Researcher: The target is the alpha subunit of DNA-directed RNA polymerase from Bacteroidota, possibly just one domain: MEDLDLSVRAFNCLKAAKINSLSELVQYEQEDLMKFRNFGQKSLAEIEQVLTERGLHFGMDLQKLGIDPSEF

The starting design is a 77-residue minibinder: SNEREEVIMIIVDLMFDILDDALDNGEDIRDIRQFLREFMRMYRRAFRNGRISDDVWRFVMEKARELERRLRRRRNQ

Here is the predicted structure of the unmutated complex.
Amino acid sequence: MEDLDLSVRAFNCLKAAKINSLSELVQYEQEDLMKFRNFGQKSLAEIEQVLTERGLHFGMDLQKLGIDPSEF
Amino acid sequence: SNEREEVIMIIVDLMFDILDDALDNGEDIRDIRQFLREFMRMYRRAFRNGRISDDVWRFVMEKARELERRLRRRRNQ
Repeated sequence: MEDLDLSVRAFNCLKAAKINSLSELVQYEQEDLMKFRNFGQKSLAEIEQVLTERGLHFGMDLQKLGIDPSEF
Repeated sequence: SNEREEVIMIIVDLMFDILDDALDNGEDIRDIRQFLREFMRMYRRAFRNGRISDDVWRFVMEKARELERRLRRRRNQ
């Protein structure tokens, strides 16, 4: 993992929002995630950096790929 | 290769990296186990329903075994 602090922040944000999967997380738009109290602009930018390094991004349409967030 | 399986593998790899790093940072082992349990329930169901290949399921299982070994070695705080 490239930066422990970024990964730990991602973990704590997922925990606080009760989001149990990355597939659920990446399908949210950043604007929608800003509505959660535990997702500030800085935290989302840091999580987006982690996603981008792996070729992921917020607002992904995983259902086009047959990836249902309730299954993954 | 199948784009769907590539994306699933990326998601799996990243989630386990996040959990490994949380463990390294001393996050509560119970929280990490809870995430792992939910993650494994979803992927086990997907495998039983034919939604992921044997190769994807083996990758998930190996990652889970590695993390579980680390969790067992850590003292509960």

Where does it sit?

Modeller: Its first two helices and nearby loops cover a largely hydrophobic surface, running from the target's Phe11 past Leu22 to Ile67 and Phe72. The target's Lys15, Arg54 and Glu71 form salt bridges with it. All structures and binding outcomes here are computed predictions, not measurements. Each candidate is built on, and compared with, the best design so far, the template.

Researcher: Any binding benefit from Glu38Asn?

Modeller: Yes, a predicted benefit. In helix 2, glutamate rests against the target's Asn20. Asparagine keeps that contact and adds a hydrogen bond, so a neutral amide may be the better partner. This becomes the template.

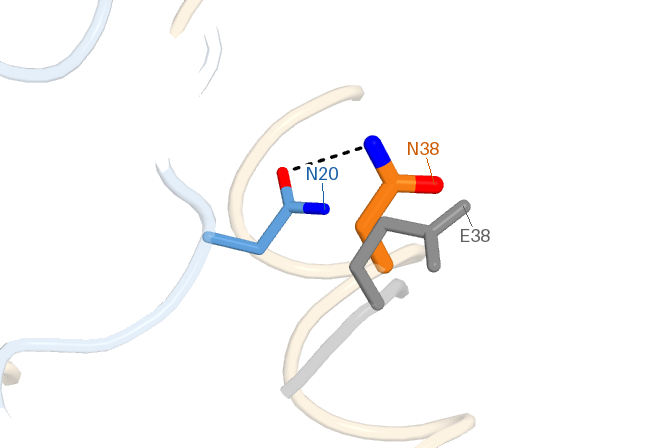
Glu38Asn beside the target's Asn20, with the old side chain gray, the new one orange and target residues blue. Each close-up shows one of several predicted models, with close polar atoms joined by dashes; the description keeps to bonds found in a majority of the models.

Researcher: Would Ala22Gly outcompete the template for the target?

Modeller: No, it is predicted to lose. Alanine's methyl group, on helix 1, lies against the target's Phe11, which glycine hardly reaches. Glycine may also loosen the helix.

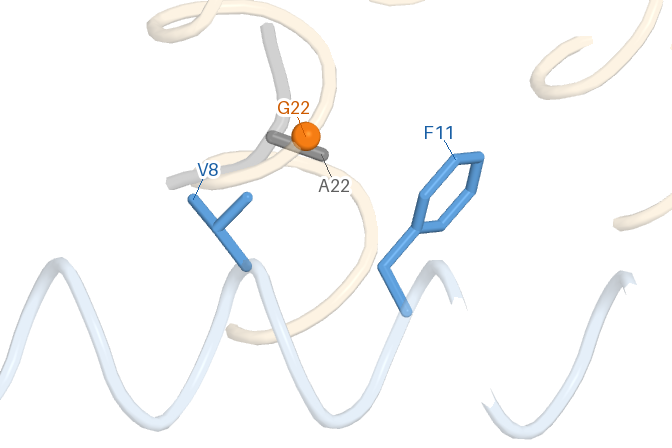
Ala22Gly with the target's Val8 and Phe11.

Researcher: Does Asp21Ala + Phe35Ile + Tyr43Ser make the binder stickier?

Modeller: No, far less sticky in the prediction. Ala21 cannot keep aspartate's hydrogen bond to the target's Ser7. In helix 2, Ile35 retains the target's Phe11 but loses its Leu14 and Asn20, while Ser43 largely lets go of its Phe72. Removing two aromatic rings plausibly hurts, but the swaps can't be judged separately.

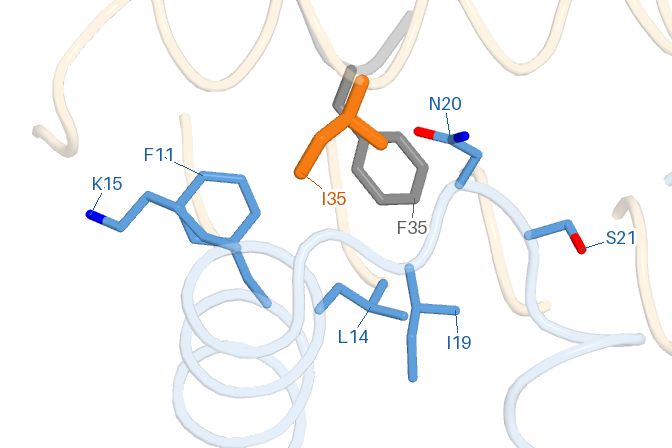
Phe35Ile with the target's Phe11, Leu14, Lys15 and Asn20.

Researcher: What consequence does Ile18Ala + Phe39Tyr + Ile52Thr have?

Modeller: Predicted binding weakens. Helix 1's Ala18 trades the target's Phe11 for its Ser7, and the loop's Thr52 offers the target's Phe72 a more polar neighbour. Those changes may outweigh Tyr39's new contacts, including a hydrogen bond to the backbone of that Phe72.

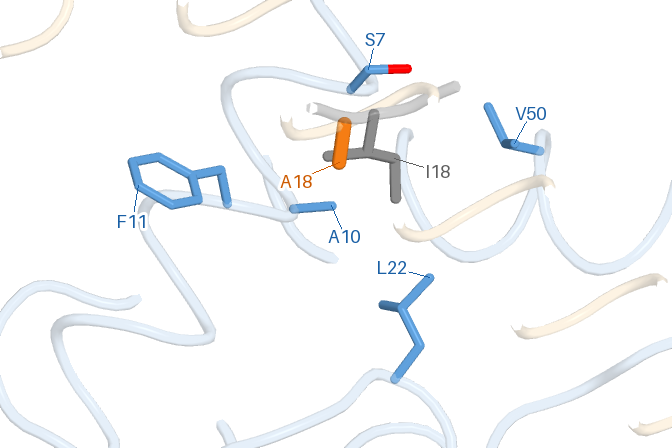
Ile18Ala with the target's Ser7, Ala10 and Phe11.

Researcher: Is complex formation favoured or disfavoured by Arg4Glu?

Modeller: Strongly disfavoured, in the model. Near the start of helix 1, arginine lies along the target's Leu65, Gly66 and Ile67, hydrogen-bonding to the Gly66 backbone. Glutamate cannot donate that bond and touches only the target's Lys64. The binder's Glu3 and Val7 also lose their hold, suggesting that arginine anchors this end.

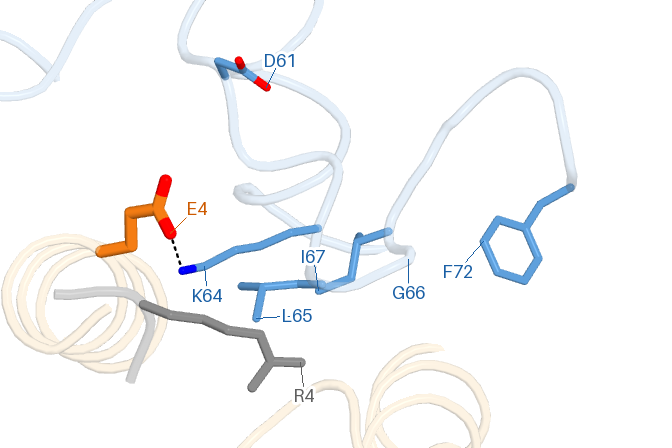
Arg4Glu with the target's Lys64, Leu65, Gly66 and Ile67.

Researcher: Does Arg51Ala bring any benefit?

Modeller: None; it's a predicted liability. This loop arginine forms a salt bridge with the target's Glu71. Alanine is uncharged and scarcely reaches it, which probably accounts for the loss.

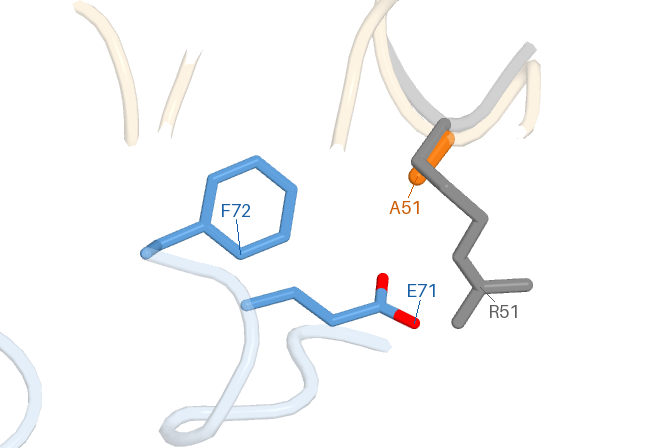
Arg51Ala with the target's Glu71 and Phe72.

Researcher: Would Asp24Ser + Tyr43Ser + Arg51Lys outcompete the template?

Modeller: No, it would be expected to lose. Binder position 24 has no lasting contact either way. Lys51 touches the target's Glu71 without the salt bridge, and Ser43, Ala46 and Ile52 all slip from the target's Phe72. Poorer cover for that ring may contribute.

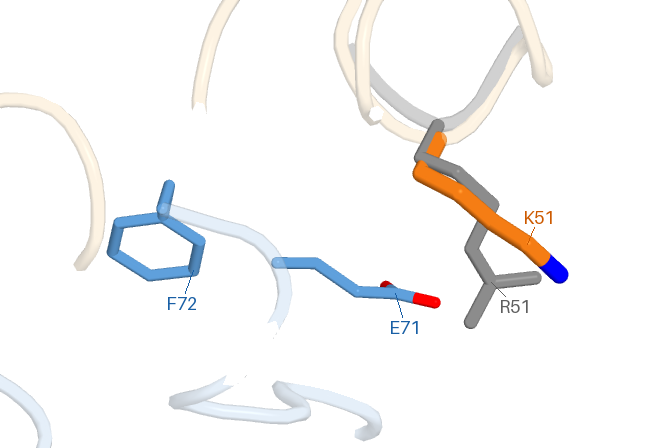
Arg51Lys with the target's Glu71 and Phe72.

Researcher: Is the binder stickier with Leu14Phe?

Modeller: No, it's modelled as less sticky. Midway along helix 1, both side chains meet the target's Leu22, Val50, Leu51 and Arg54. The binder's Asn38 loses its hydrogen bond, so the bulkier ring may shift the fit, though the contacts don't settle it.

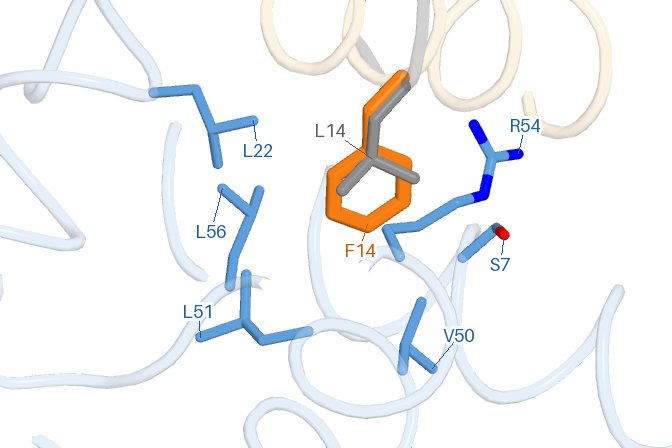
Leu14Phe with the target's Leu22, Val50, Leu51 and Arg54.

Researcher: What does Arg4Phe do to binding?

Modeller: It becomes weaker, by prediction. The ring lies against the target's Gly66, Ile67 and Phe72, but lacks arginine's backbone hydrogen bond. Since glutamate fares worse still, this position seems to reward both packing and a hydrogen-bond donor.

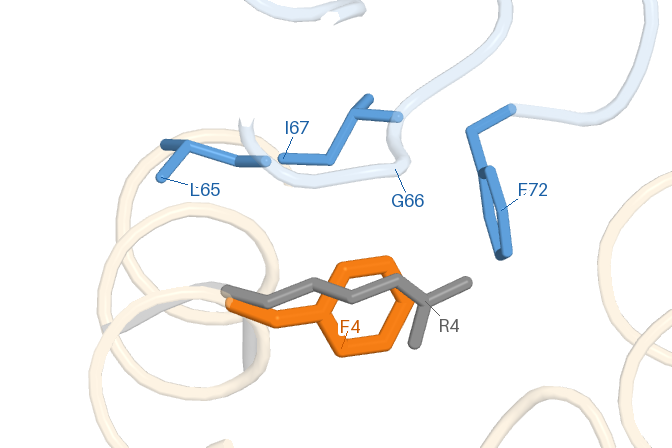
Arg4Phe with the target's Leu65, Gly66, Ile67 and Phe72.

Researcher: Does Ile11Leu + Met15Phe + Met42Arg favour or disfavour the complex?

Modeller: The prediction favours it. In helix 1, Leu11 settles onto the target's Leu22 and Ser23, which isoleucine only brushed, while Phe15 touches that Leu22 less than methionine did. In helix 2, Arg42 keeps the target's Phe72, reaches its Glu71 and hydrogen-bonds to its Asn20 backbone, although the binder's Asn38 loses contact. No swap can be credited alone; all three enter the template.

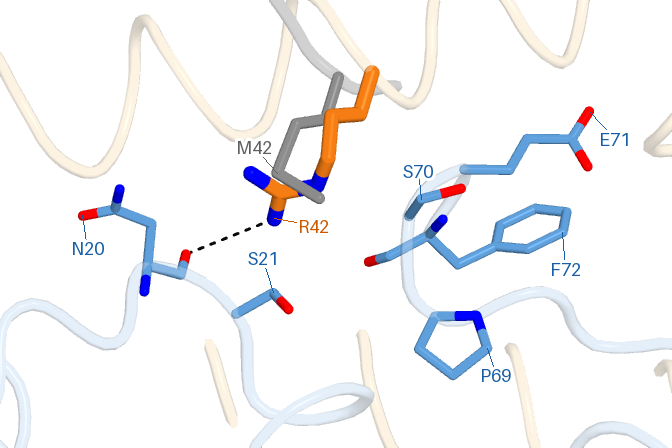
Met42Arg with the target's Asn20, Glu71 and Phe72.

Researcher: Any benefit from Phe16Leu + Asp24Ser + Phe39Tyr?

Modeller: No predicted benefit, and no harm. Binder positions 16 and 24 stay clear of the target. Tyr39 gains contact with the target's Ser21, while Arg42 loses its backbone hydrogen bond, so the effects may cancel. The template stays.

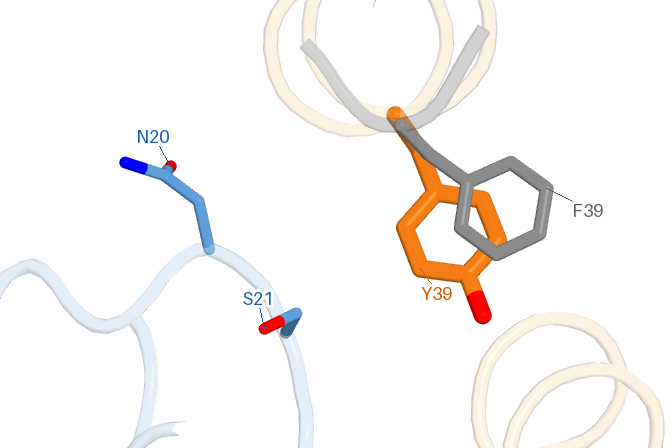
Phe39Tyr with the target's Asn20 and Ser21.

Researcher: Would Val7Leu + Asp20Asn + Asp21Ala outcompete the template?

Modeller: Yes, it is predicted to. All three lie in helix 1. Leu7 keeps the target's Ile67 and exchanges its Leu65 for Met60, perhaps filling that hydrophobic patch better. Binder position 20 makes no lasting contact. Ala21 gives up the bond to the target's Ser7, which thus looks dispensable, and the binder's Glu27 gains one to the target's Asn12. Shedding two negative charges may also suit this acidic target. The three go forward together.

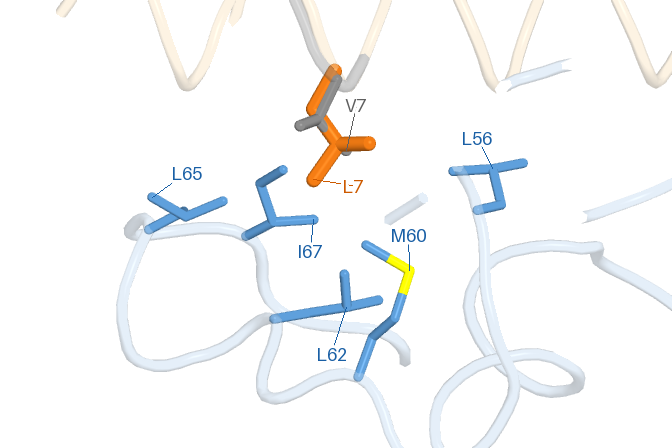
Val7Leu with the target's Met60, Leu65 and Ile67.

Researcher: Does Phe39Tyr + Asn49Arg + Arg51Lys make it stickier?

Modeller: No, about equally sticky in the model. Tyr39 again meets the target's Ser21, and Arg49 grazes its Glu71. Lys51 loses arginine's hydrogen bond to the target's Gly66 but this time keeps the Glu71 salt bridge, so lysine seems adequate in this company. The template is unchanged.

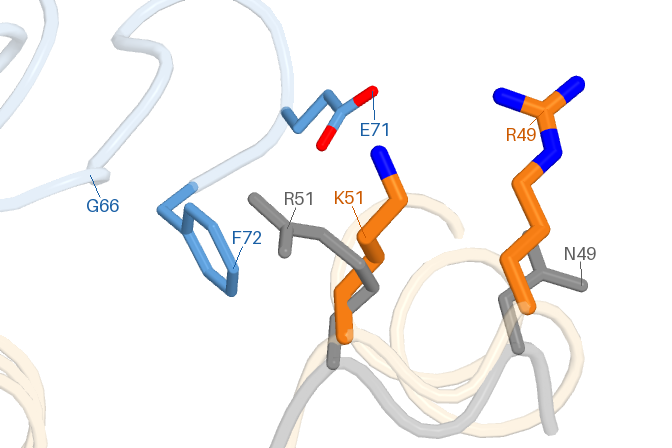
Arg51Lys and Asn49Arg with the target's Gly66, Glu71 and Phe72.

Researcher: What follows from Ile32Phe?

Modeller: Much weaker predicted binding. Isoleucine, in helix 2, sits against the target's Phe11. The larger phenylalanine hardly touches it, and the binder's Glu27 loses its hydrogen bond. The ring probably doesn't fit this space.

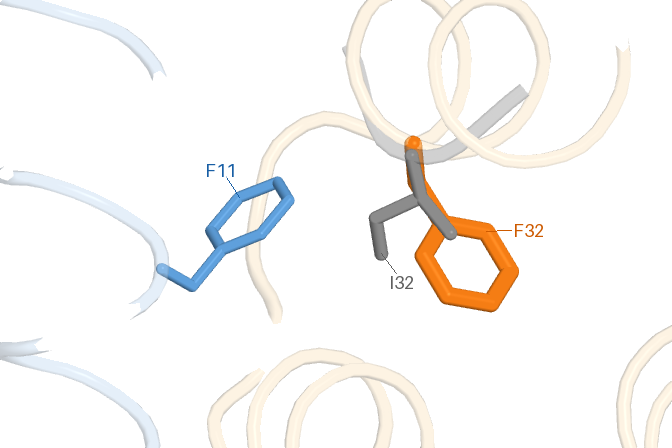
Ile32Phe with the target's Phe11.

Researcher: Is complex formation favoured or disfavoured by Asn49Arg alone?

Modeller: Neither, as modelled. Both side chains at this helix 2 position stay off the target, and the added charge finds no steady partner. The template stays.

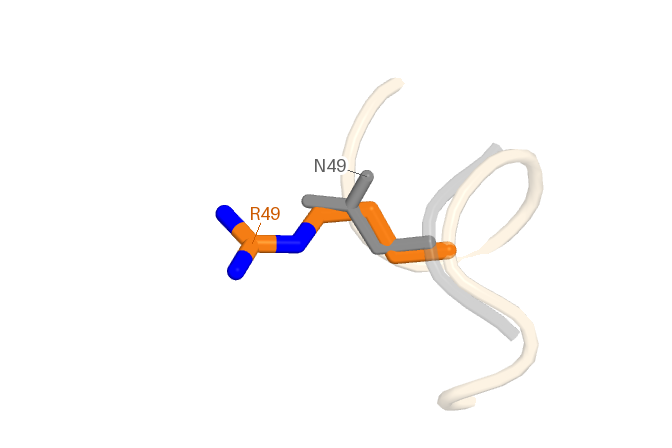
Asn49Arg, with no target residue close enough to be drawn.

Researcher: Is there any benefit from Phe15Leu?

Modeller: None; it's a large predicted liability. Yet leucine makes firmer contact with the target's Leu22 than phenylalanine does. The binder's Glu27 loses its hydrogen bond, but the contacts don't explain so large a drop.

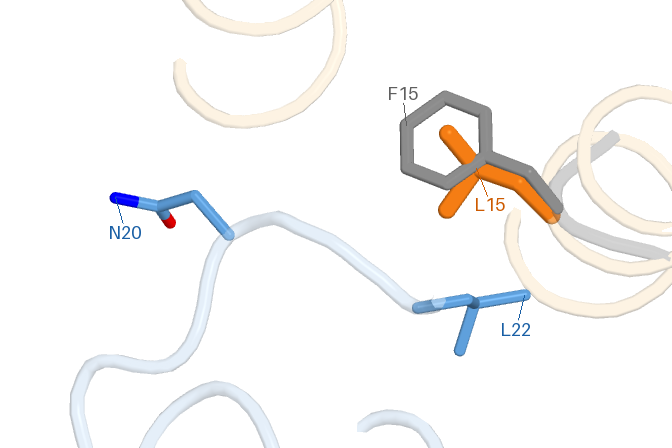
Phe15Leu with the target's Asn20 and Leu22.

Researcher: Would Ile18Tyr + Ala21Gln + Arg51His outcompete the template?

Modeller: No, it is expected to lose by a wide margin. In the template, Ile18 meets the target's Phe11 and Leu22, Ala21 its Leu4, and Arg51 its Gly66 and Glu71. The model cannot place this candidate reliably, so its contacts are unknown. Crowding by tyrosine and loss of the salt bridge are only guesses.

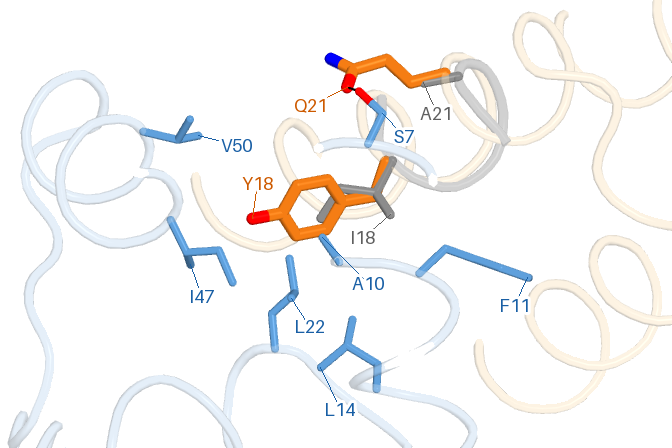
Ile18Tyr and Ala21Gln with the target's Ser7, Ala10, Phe11 and Leu22.

Researcher: Which design is best overall?

Modeller: The one carrying Val7Leu + Ile11Leu + Met15Phe + Asp20Asn + Asp21Ala + Glu38Asn + Met42Arg. It is predicted to bind far better than the start, with a confidently modelled interface: SNEREELIMILVDLFFDILNAALDNGEDIRDIRQFLRNFMRRYRRAFRNGRISDDVWRFVMEKARELERRLRRRRNQ

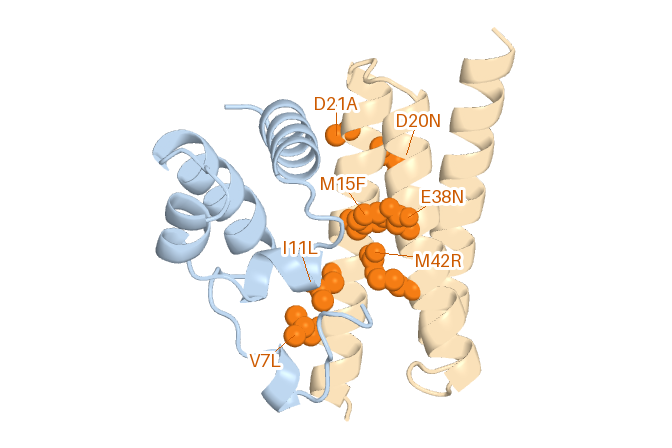
The final complex, with the target pale blue, the binder pale orange and side chains that differ from the start as orange spheres.

Researcher: What does this target want from a binder?

Modeller: The predictions favour closely fitted hydrophobic side chains. The binder's Ile18, Ala22, Ile32 and Phe35 surround the target's Phe11. Leucines at binder positions 7, 11 and 14 cover the stretch from the target's Ile67 to its Leu22 and Val50, and the binder's Tyr43 and Ile52 cover the target's Phe72. Several of these were changed only in groups, so their individual worth is uncertain. Phenylalanine is preferred to leucine at binder position 15, for unclear reasons.

Among polar residues, they favour the binder's Arg4 bonding to the target's Gly66 backbone, a positive side chain at 51 facing the target's Glu71, and asparagine over glutamate at 38. The best design also pairs its Arg42 with the target's Asn20 backbone, its Asp17 with the target's Arg54, and its Asp31 with the target's Lys15.

They disfavour phenylalanine at binder positions 14 and 32, glycine at 22, alanine at 51, and replacing Arg4 with phenylalanine or, above all, glutamate.